Varying an antibody Fv against an Imm33-like domain-containing protein

The target is a bacterial Imm33-like domain-containing protein: MNTVTAQIALCQQYGAAYVPSNEQLKVGLSRSVAEGVRPIHGVRYAPEADTTGWYIWAGEFSLADDFFQPVHLAHLTAWAPQVQPYLGLGPGWRFILDPEEDYVDVWFDDSLGVLT

The starting Fv, numbered sequentially along each chain, is: VH: QVQLVESGGGVVRPGRSLRLSCAASGFRISYHYSNWVRQAPGKGLEWVAYISMSRKEIYYRDSVKGRFTISRDDSKNTLYLQMNSLRTEDTAVYYCARNDVKVPPTFKGSIVITVWGLGTTVTVSS VL: DIVMTQSPLSLSVTPGEPASISCRSSQSVLDKNGLNFLDWYLQKPGHSPQLLIYLASIRGSGVPDRFSGSGSGTEYTLKISRVEAEDVGVYYCMQVYEFPLTFGQGTKLEIK

A model of the two together, with the target as the first chain:
Amino acid sequence: MNTVTAQIALCQQYGAAYVPSNEQLKVGLSRSVAEGVRPIHGVRYAPEADTTGWYIWAGEFSLADDFFQPVHLAHLTAWAPQVQPYLGLGPGWRFILDPEEDYVDVWFDDSLGVLT
Amino acid sequence: QVQLVESGGGVVRPGRSLRLSCAASGFRISYHYSNWVRQAPGKGLEWVAYISMSRKEIYYRDSVKGRFTISRDDSKNTLYLQMNSLRTEDTAVYYCARNDVKVPPTFKGSIVITVWGLGTTVTVSS
Amino acid sequence: DIVMTQSPLSLSVTPGEPASISCRSSQSVLDKNGLNFLDWYLQKPGHSPQLLIYLASIRGSGVPDRFSGSGSGTEYTLKISRVEAEDVGVYYCMQVYEFPLTFGQGTKLEIK
Repeated sequence: MNTVTAQIALCQQYGAAYVPSNEQLKVGLSRSVAEGVRPIHGVRYAPEADTTGWYIWAGEFSLADDFFQPVHLAHLTAWAPQVQPYLGLGPGWRFILDPEEDYVDVWFDDSLGVLT
Repeated sequence: QVQLVESGGGVVRPGRSLRLSCAASGFRISYHYSNWVRQAPGKGLEWVAYISMSRKEIYYRDSVKGRFTISRDDSKNTLYLQMNSLRTEDTAVYYCARNDVKVPPTFKGSIVITVWGLGTTVTVSS
Repeated sequence: DIVMTQSPLSLSVTPGEPASISCRSSQSVLDKNGLNFLDWYLQKPGHSPQLLIYLASIRGSGVPDRFSGSGSGTEYTLKISRVEAEDVGVYYCMQVYEFPLTFGQGTKLEIK
């Protein structure tokens, strides 16, 4: 299935507008995603010139200064291809995914302060 | 539907034990952070215990250390509070609570209680 | 332990008028990254607590915009721009900066 087609279909499933994520733009990514830790969490803020607005982490959240690293989106999809259908969800959308447990939780969080 | 329902409260004498349960529905409890918070009759809220997602970070208020144990059974989607050597000052409504991670645009976050249970009453009296 | 002190402990307000609740911490709950680890909760009569404000100033999900939070370091304020009947209850601040986590003693808000 085409990546864009899968993302649009997922957005329709949740009643969300499709907001594309350019593969050449950045995400905030925790090292634990590349290490294969689960579950994977995601939250999206408004995209900006060099960012998709996505912050993605796995397992325990940390307040460490280096917890999130800016990486190009293509690295995320290489390490965790299971998130790719969800990357068309717009600002305010969140998910928790654990593919090995067949777990999906997707919701809109109106408390993020960047929503219209 | 996200919900937390406590049970296991009751009336017991000092020195006895109770085990509180908190059944989670609509989400996996192992993917979140959990607390117990209590409220004595006519009093304010008091934090009791915390368990992290991995169970590697567990904290207690000083007055319950060594007597209370927070735990989680992921196969039953249930949080527990084992309360030993109960004292009259442990008399309270006990709430379980789920934290969510909030990541504002500053790249830093907080772990915030967003879901509270209904509460279960523990009365410790002679 | 960080002691959280609220004032006033009781507040009686005419509907439609503003209300302000103060919370003071015995030590700073502002971290090195400029985040204030101070949350506000409302416990309506007969109900469990509910989140109002987190990180001192950000409204929780579904919280009306008449609620606002401000402050930094050791002094924090919750404001209600126009009090409504549904706002009756006990308001608690909570520091989440360090363990043990601690609440203020609560502020009871009533309608005149």

Every structure and every effect on binding described here comes from computation rather than experiment.

Round 1 changes heavy-chain Arg28 to Leu and Met53 to Val. Built into the starting design, these replacements are predicted to loosen binding. Leu28 still rests against target Tyr103 but cannot keep arginine's salt bridge to Glu101. Val53 only grazes target Glu60, where methionine lay against both Gly59 and Glu60. Either loss could matter, and the starting design remains the current lead.

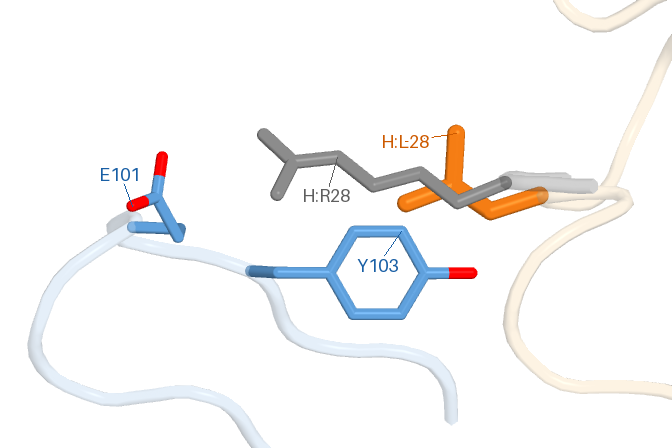
Heavy-chain Arg28 to Leu, with the old side chain in gray, the new one in orange, and target Glu101 and Tyr103 in blue. Here and below, any dashes link polar atoms that lie close in one sampled model; only those that persist from model to model count as bonds in the text.

Round 2 changes heavy-chain Pro104 to Val, in CDR-H3. Predicted recognition of the target improves. Proline hardly reached target Tyr45, whereas valine meets target Leu115, and neighboring heavy-chain Pro105 settles against target Tyr55. This nonpolar packing seems to outweigh a lost contact between heavy-chain Val103 and target Phe61. The variant becomes the current lead.

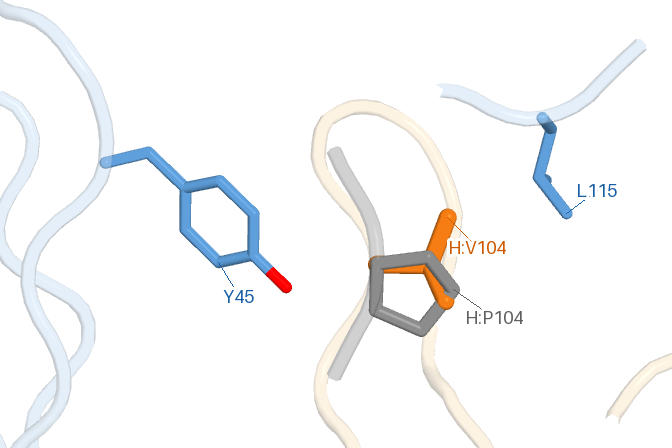
Heavy-chain Pro104 to Val, with target Tyr45 and Leu115.

Round 3 changes heavy-chain Val104 to Ala. The modelled hold on the target is weaker. Alanine loses target Leu115, and heavy-chain Pro105 comes away from target Tyr55, suggesting that a methyl group is too small to support this arrangement. Val104 stays.

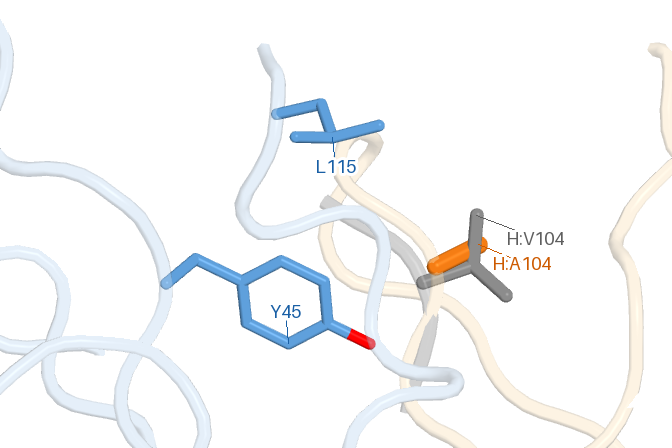
Heavy-chain Val104 to Ala, with target Tyr45 and Leu115.

Round 4 combines heavy-chain Arg28 to Leu with Val101 to Phe. The computed association is far weaker than in the current lead. The salt bridge to target Glu101 again disappears. Phe101 keeps valine's contacts with target Trp57, Phe61 and Arg94, but heavy-chain Tyr33 loses its hydrogen bond to target Glu60. The larger ring may disturb its surroundings, though the two effects cannot be separated. Neither replacement is kept.

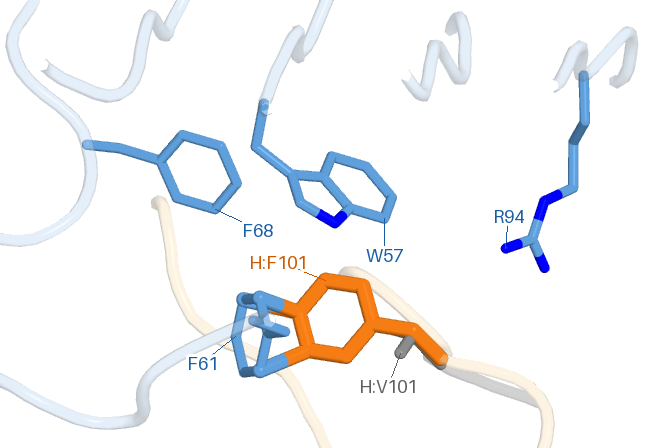
Heavy-chain Val101 to Phe, with target Trp57, Phe61, Phe68 and Arg94.

Round 5 changes heavy-chain Tyr31 to Val and Val103 to Leu. This form is expected to grip less tightly. In CDR-H1, Tyr31 spans target Pro39, Ile96, Asp98 and Tyr103 and hydrogen-bonds to Asp98, while valine reaches only the first two. Heavy-chain Leu103 stays among the target's aromatic residues, trading Trp57 for packing against Tyr45 and Phe61. Either change may be responsible, and both are dropped.

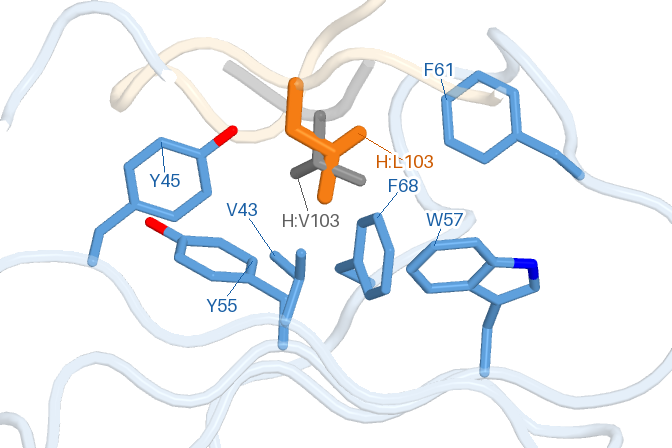
Heavy-chain Val103 to Leu, with target Val43, Tyr45, Tyr55, Trp57, Phe61 and Phe68.

Round 6 changes heavy-chain Tyr31 to Arg and Lys102 to His. Predicted binding moves sharply downward. Arg31 forms salt bridges to target Asp98 and Glu101, but heavy-chain Arg28 loses its own to Glu101. Histidine, shorter and mostly neutral, gives up lysine's salt bridge to target Asp109 and hydrogen bond to Ser111. The new charge pairs apparently cannot cover these losses, and the current lead stands.

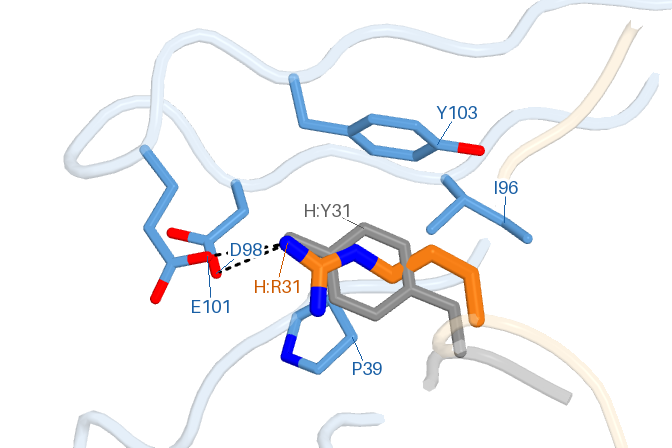
Heavy-chain Tyr31 to Arg, with target Pro39, Ile96, Asp98, Glu101 and Tyr103.

Round 7 changes heavy-chain Tyr33 to Arg and Lys108 to Asp. Introduced into the current lead, the pair is predicted to tighten binding. Arg33 keeps tyrosine's hydrogen bond to the backbone of target Phe61 and turns the hydrogen bond with Glu60 into a salt bridge. Asp108 gives up a salt bridge to target Asp65. Elsewhere, heavy-chain Asp100 pairs with target Arg94, though it also nears the like-charged Asp109. Both replacements are carried forward.

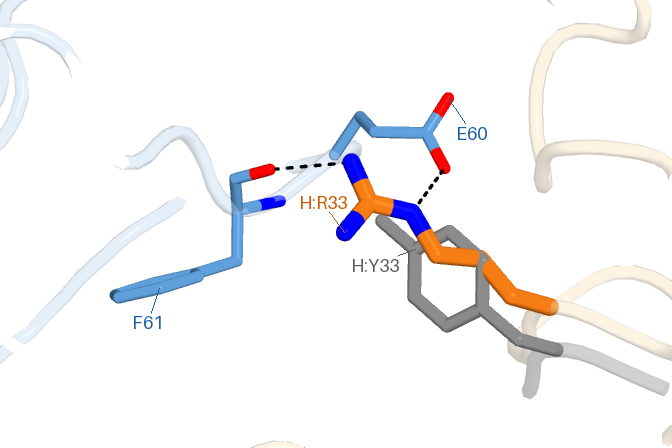
Heavy-chain Tyr33 to Arg, with target Glu60 and Phe61.

Round 8 changes heavy-chain Ser54 to Asp, in CDR-H2. Modelled recognition is about equal to that of the current lead. The backbone hydrogen bond to target Glu60 survives, while the side-chain one gives way to contact between two acids. Added packing may offset the repulsion. Ser54 stays.

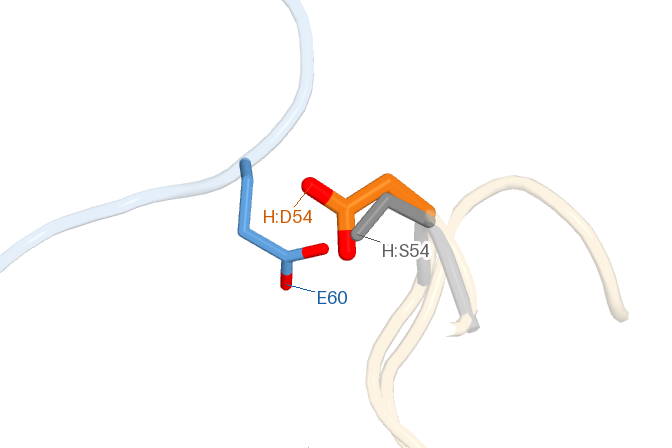
Heavy-chain Ser54 to Asp, with target Glu60.

Round 9 changes heavy-chain Tyr31 to Asn and light-chain Lys32 to Asn. The predicted hold is much weaker. Of tyrosine's partners, Asn31 retains only target Ile96, and the uncharged Asn32 loses the salt bridge to target Asp65. Both sites probably suffer from the shorter side chains, and neither replacement is kept.

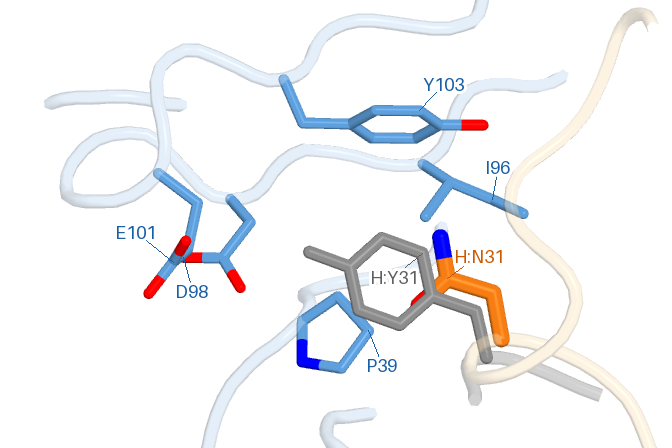
Heavy-chain Tyr31 to Asn, with target Pro39, Ile96, Asp98, Glu101 and Tyr103.

Round 10 returns heavy-chain Asp108 to Lys. The computed association is about as strong as in the current lead. Both residues only skim the target near Phe61, and lysine does not recover its salt bridge to target Asp65. This points to heavy-chain Arg33 as the source of the gain in round 7. Asp108 remains.

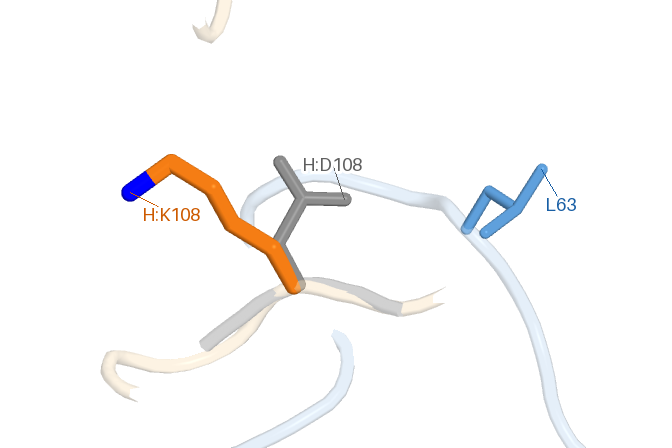
Heavy-chain Asp108 to Lys, with target Leu63.

Round 11 changes heavy-chain Pro105 to Tyr. This form is predicted to grip less tightly. Proline sits against target Tyr45 and Tyr55, whereas tyrosine leaves both to hydrogen-bond with target Glu48. The compact proline ring probably suits the aromatic surface better and may also steady the loop, so Pro105 stays.

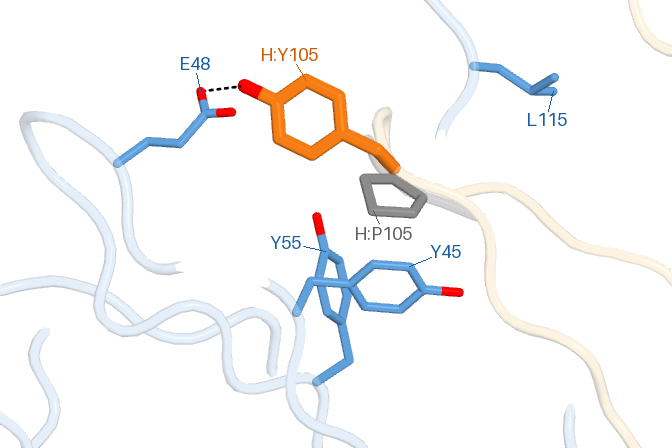
Heavy-chain Pro105 to Tyr, with target Tyr45, Glu48, Tyr55 and Leu115.

Round 12 changes heavy-chain Tyr31 to Thr and Gly109 to Trp. Expected binding falls steeply. The variant cannot be placed reliably on the target, so its contacts offer no explanation. Threonine may be too short to replace tyrosine, or tryptophan too bulky where glycine lay near target Phe61 and Leu63, but both ideas are conjecture. The current lead is unchanged.

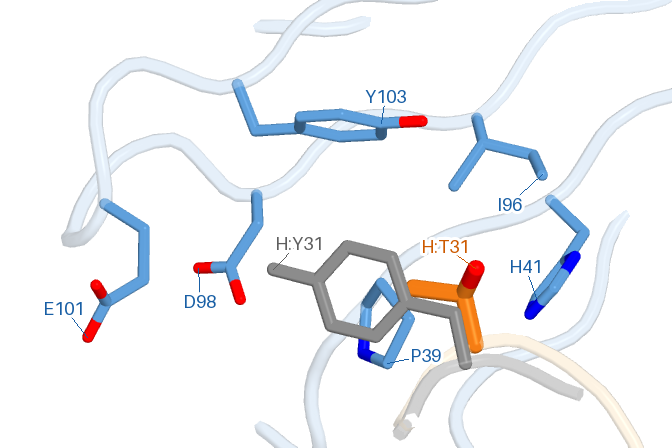
Heavy-chain Tyr31 to Thr, with target Pro39, His41, Ile96, Asp98, Glu101 and Tyr103.

Round 13 changes heavy-chain Lys102 to Phe. Placed in the current lead, it is predicted to loosen binding greatly. The ring finds target Leu112 but cannot reproduce lysine's bonds to target Asp109 and Ser111. Heavy-chain Asp100 also loses its salt bridge to target Arg94, and light-chain Tyr54 its hydrogen bond to target Ser111. Lysine appears to anchor a polar network despite the nearby positive charge of Arg94, and it stays.

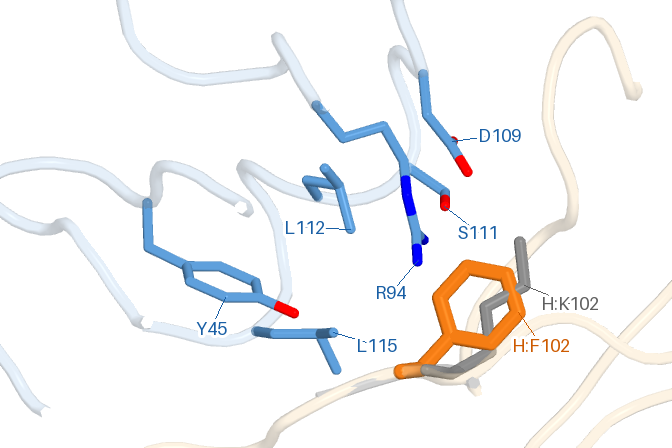
Heavy-chain Lys102 to Phe, with target Tyr45, Arg94, Asp109, Ser111, Leu112 and Leu115.

Round 14 changes heavy-chain Thr106 to Ser. Predicted recognition is essentially unchanged. Each residue merely brushes target Tyr55, so threonine's extra methyl group seems to add little. Thr106 is retained.

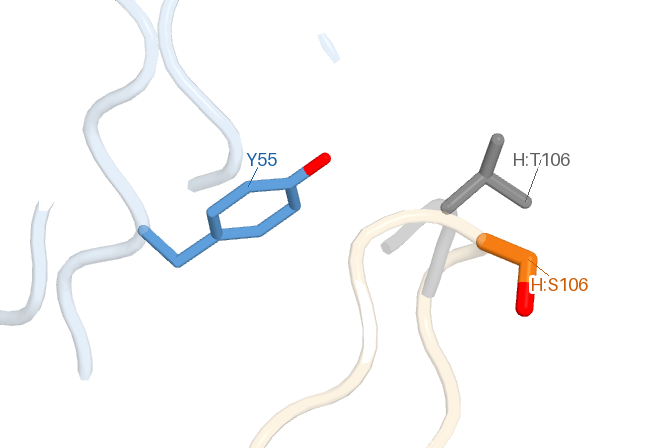
Heavy-chain Thr106 to Ser, with target Tyr55.

Round 15 changes heavy-chain Phe107 to Gly. The modelled hold on the target is stronger. Phenylalanine lay against target Gly28, Tyr55, Phe68 and Pro70, and glycine exchanges all of that for a backbone hydrogen bond to Tyr55. Contacts alone do not readily explain the gain, but glycine's flexibility may let the loop sit with less strain. The replacement is kept.

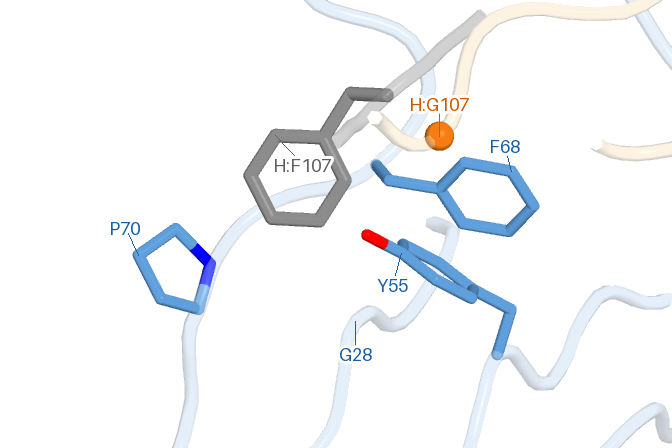
Heavy-chain Phe107 to Gly, with target Gly28, Tyr55, Phe68 and Pro70.

The best design of the series carries heavy-chain Tyr33 to Arg, Pro104 to Val, Phe107 to Gly and Lys108 to Asp. Its interface is modelled with confidence, and its predicted binding is far better than that of the start. Its sequence is: VH: QVQLVESGGGVVRPGRSLRLSCAASGFRISYHRSNWVRQAPGKGLEWVAYISMSRKEIYYRDSVKGRFTISRDDSKNTLYLQMNSLRTEDTAVYYCARNDVKVVPTGDGSIVITVWGLGTTVTVSS VL: DIVMTQSPLSLSVTPGEPASISCRSSQSVLDKNGLNFLDWYLQKPGHSPQLLIYLASIRGSGVPDRFSGSGSGTEYTLKISRVEAEDVGVYYCMQVYEFPLTFGQGTKLEIK

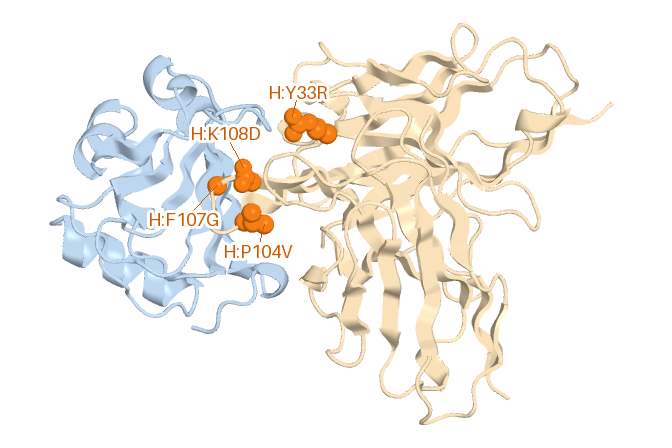
The whole final complex, with the target in pale blue, the binder in pale orange and the side chains that differ from the start as orange spheres.

Against this target, the predictions favor positive side chains facing the acidic residues. The clearest cases are heavy-chain Arg33 at target Glu60 and heavy-chain Lys102 at target Asp109. Heavy-chain Arg28 at target Glu101 and light-chain Lys32 at target Asp65 fit the pattern, though they were changed only alongside other residues. The same caution applies to heavy-chain Tyr31, whose ring and hydroxyl suit the patch around target Ile96 and Asp98: every variant lacking it fares worse.

Along the target's aromatic surface of Tyr45, Tyr55, Trp57 and Phe61, the predictions favor a compact, nonpolar heavy-chain loop, with valines at 101, 103 and 104, proline at 105 and glycine at 107. Heavy-chain positions 54, 106 and 108 tolerate the alternatives tried. The heavy-chain changes to avoid are removing the charge at 102, shrinking 104 to alanine, and placing a large aromatic ring at 105 or 107, even where it makes contacts of its own.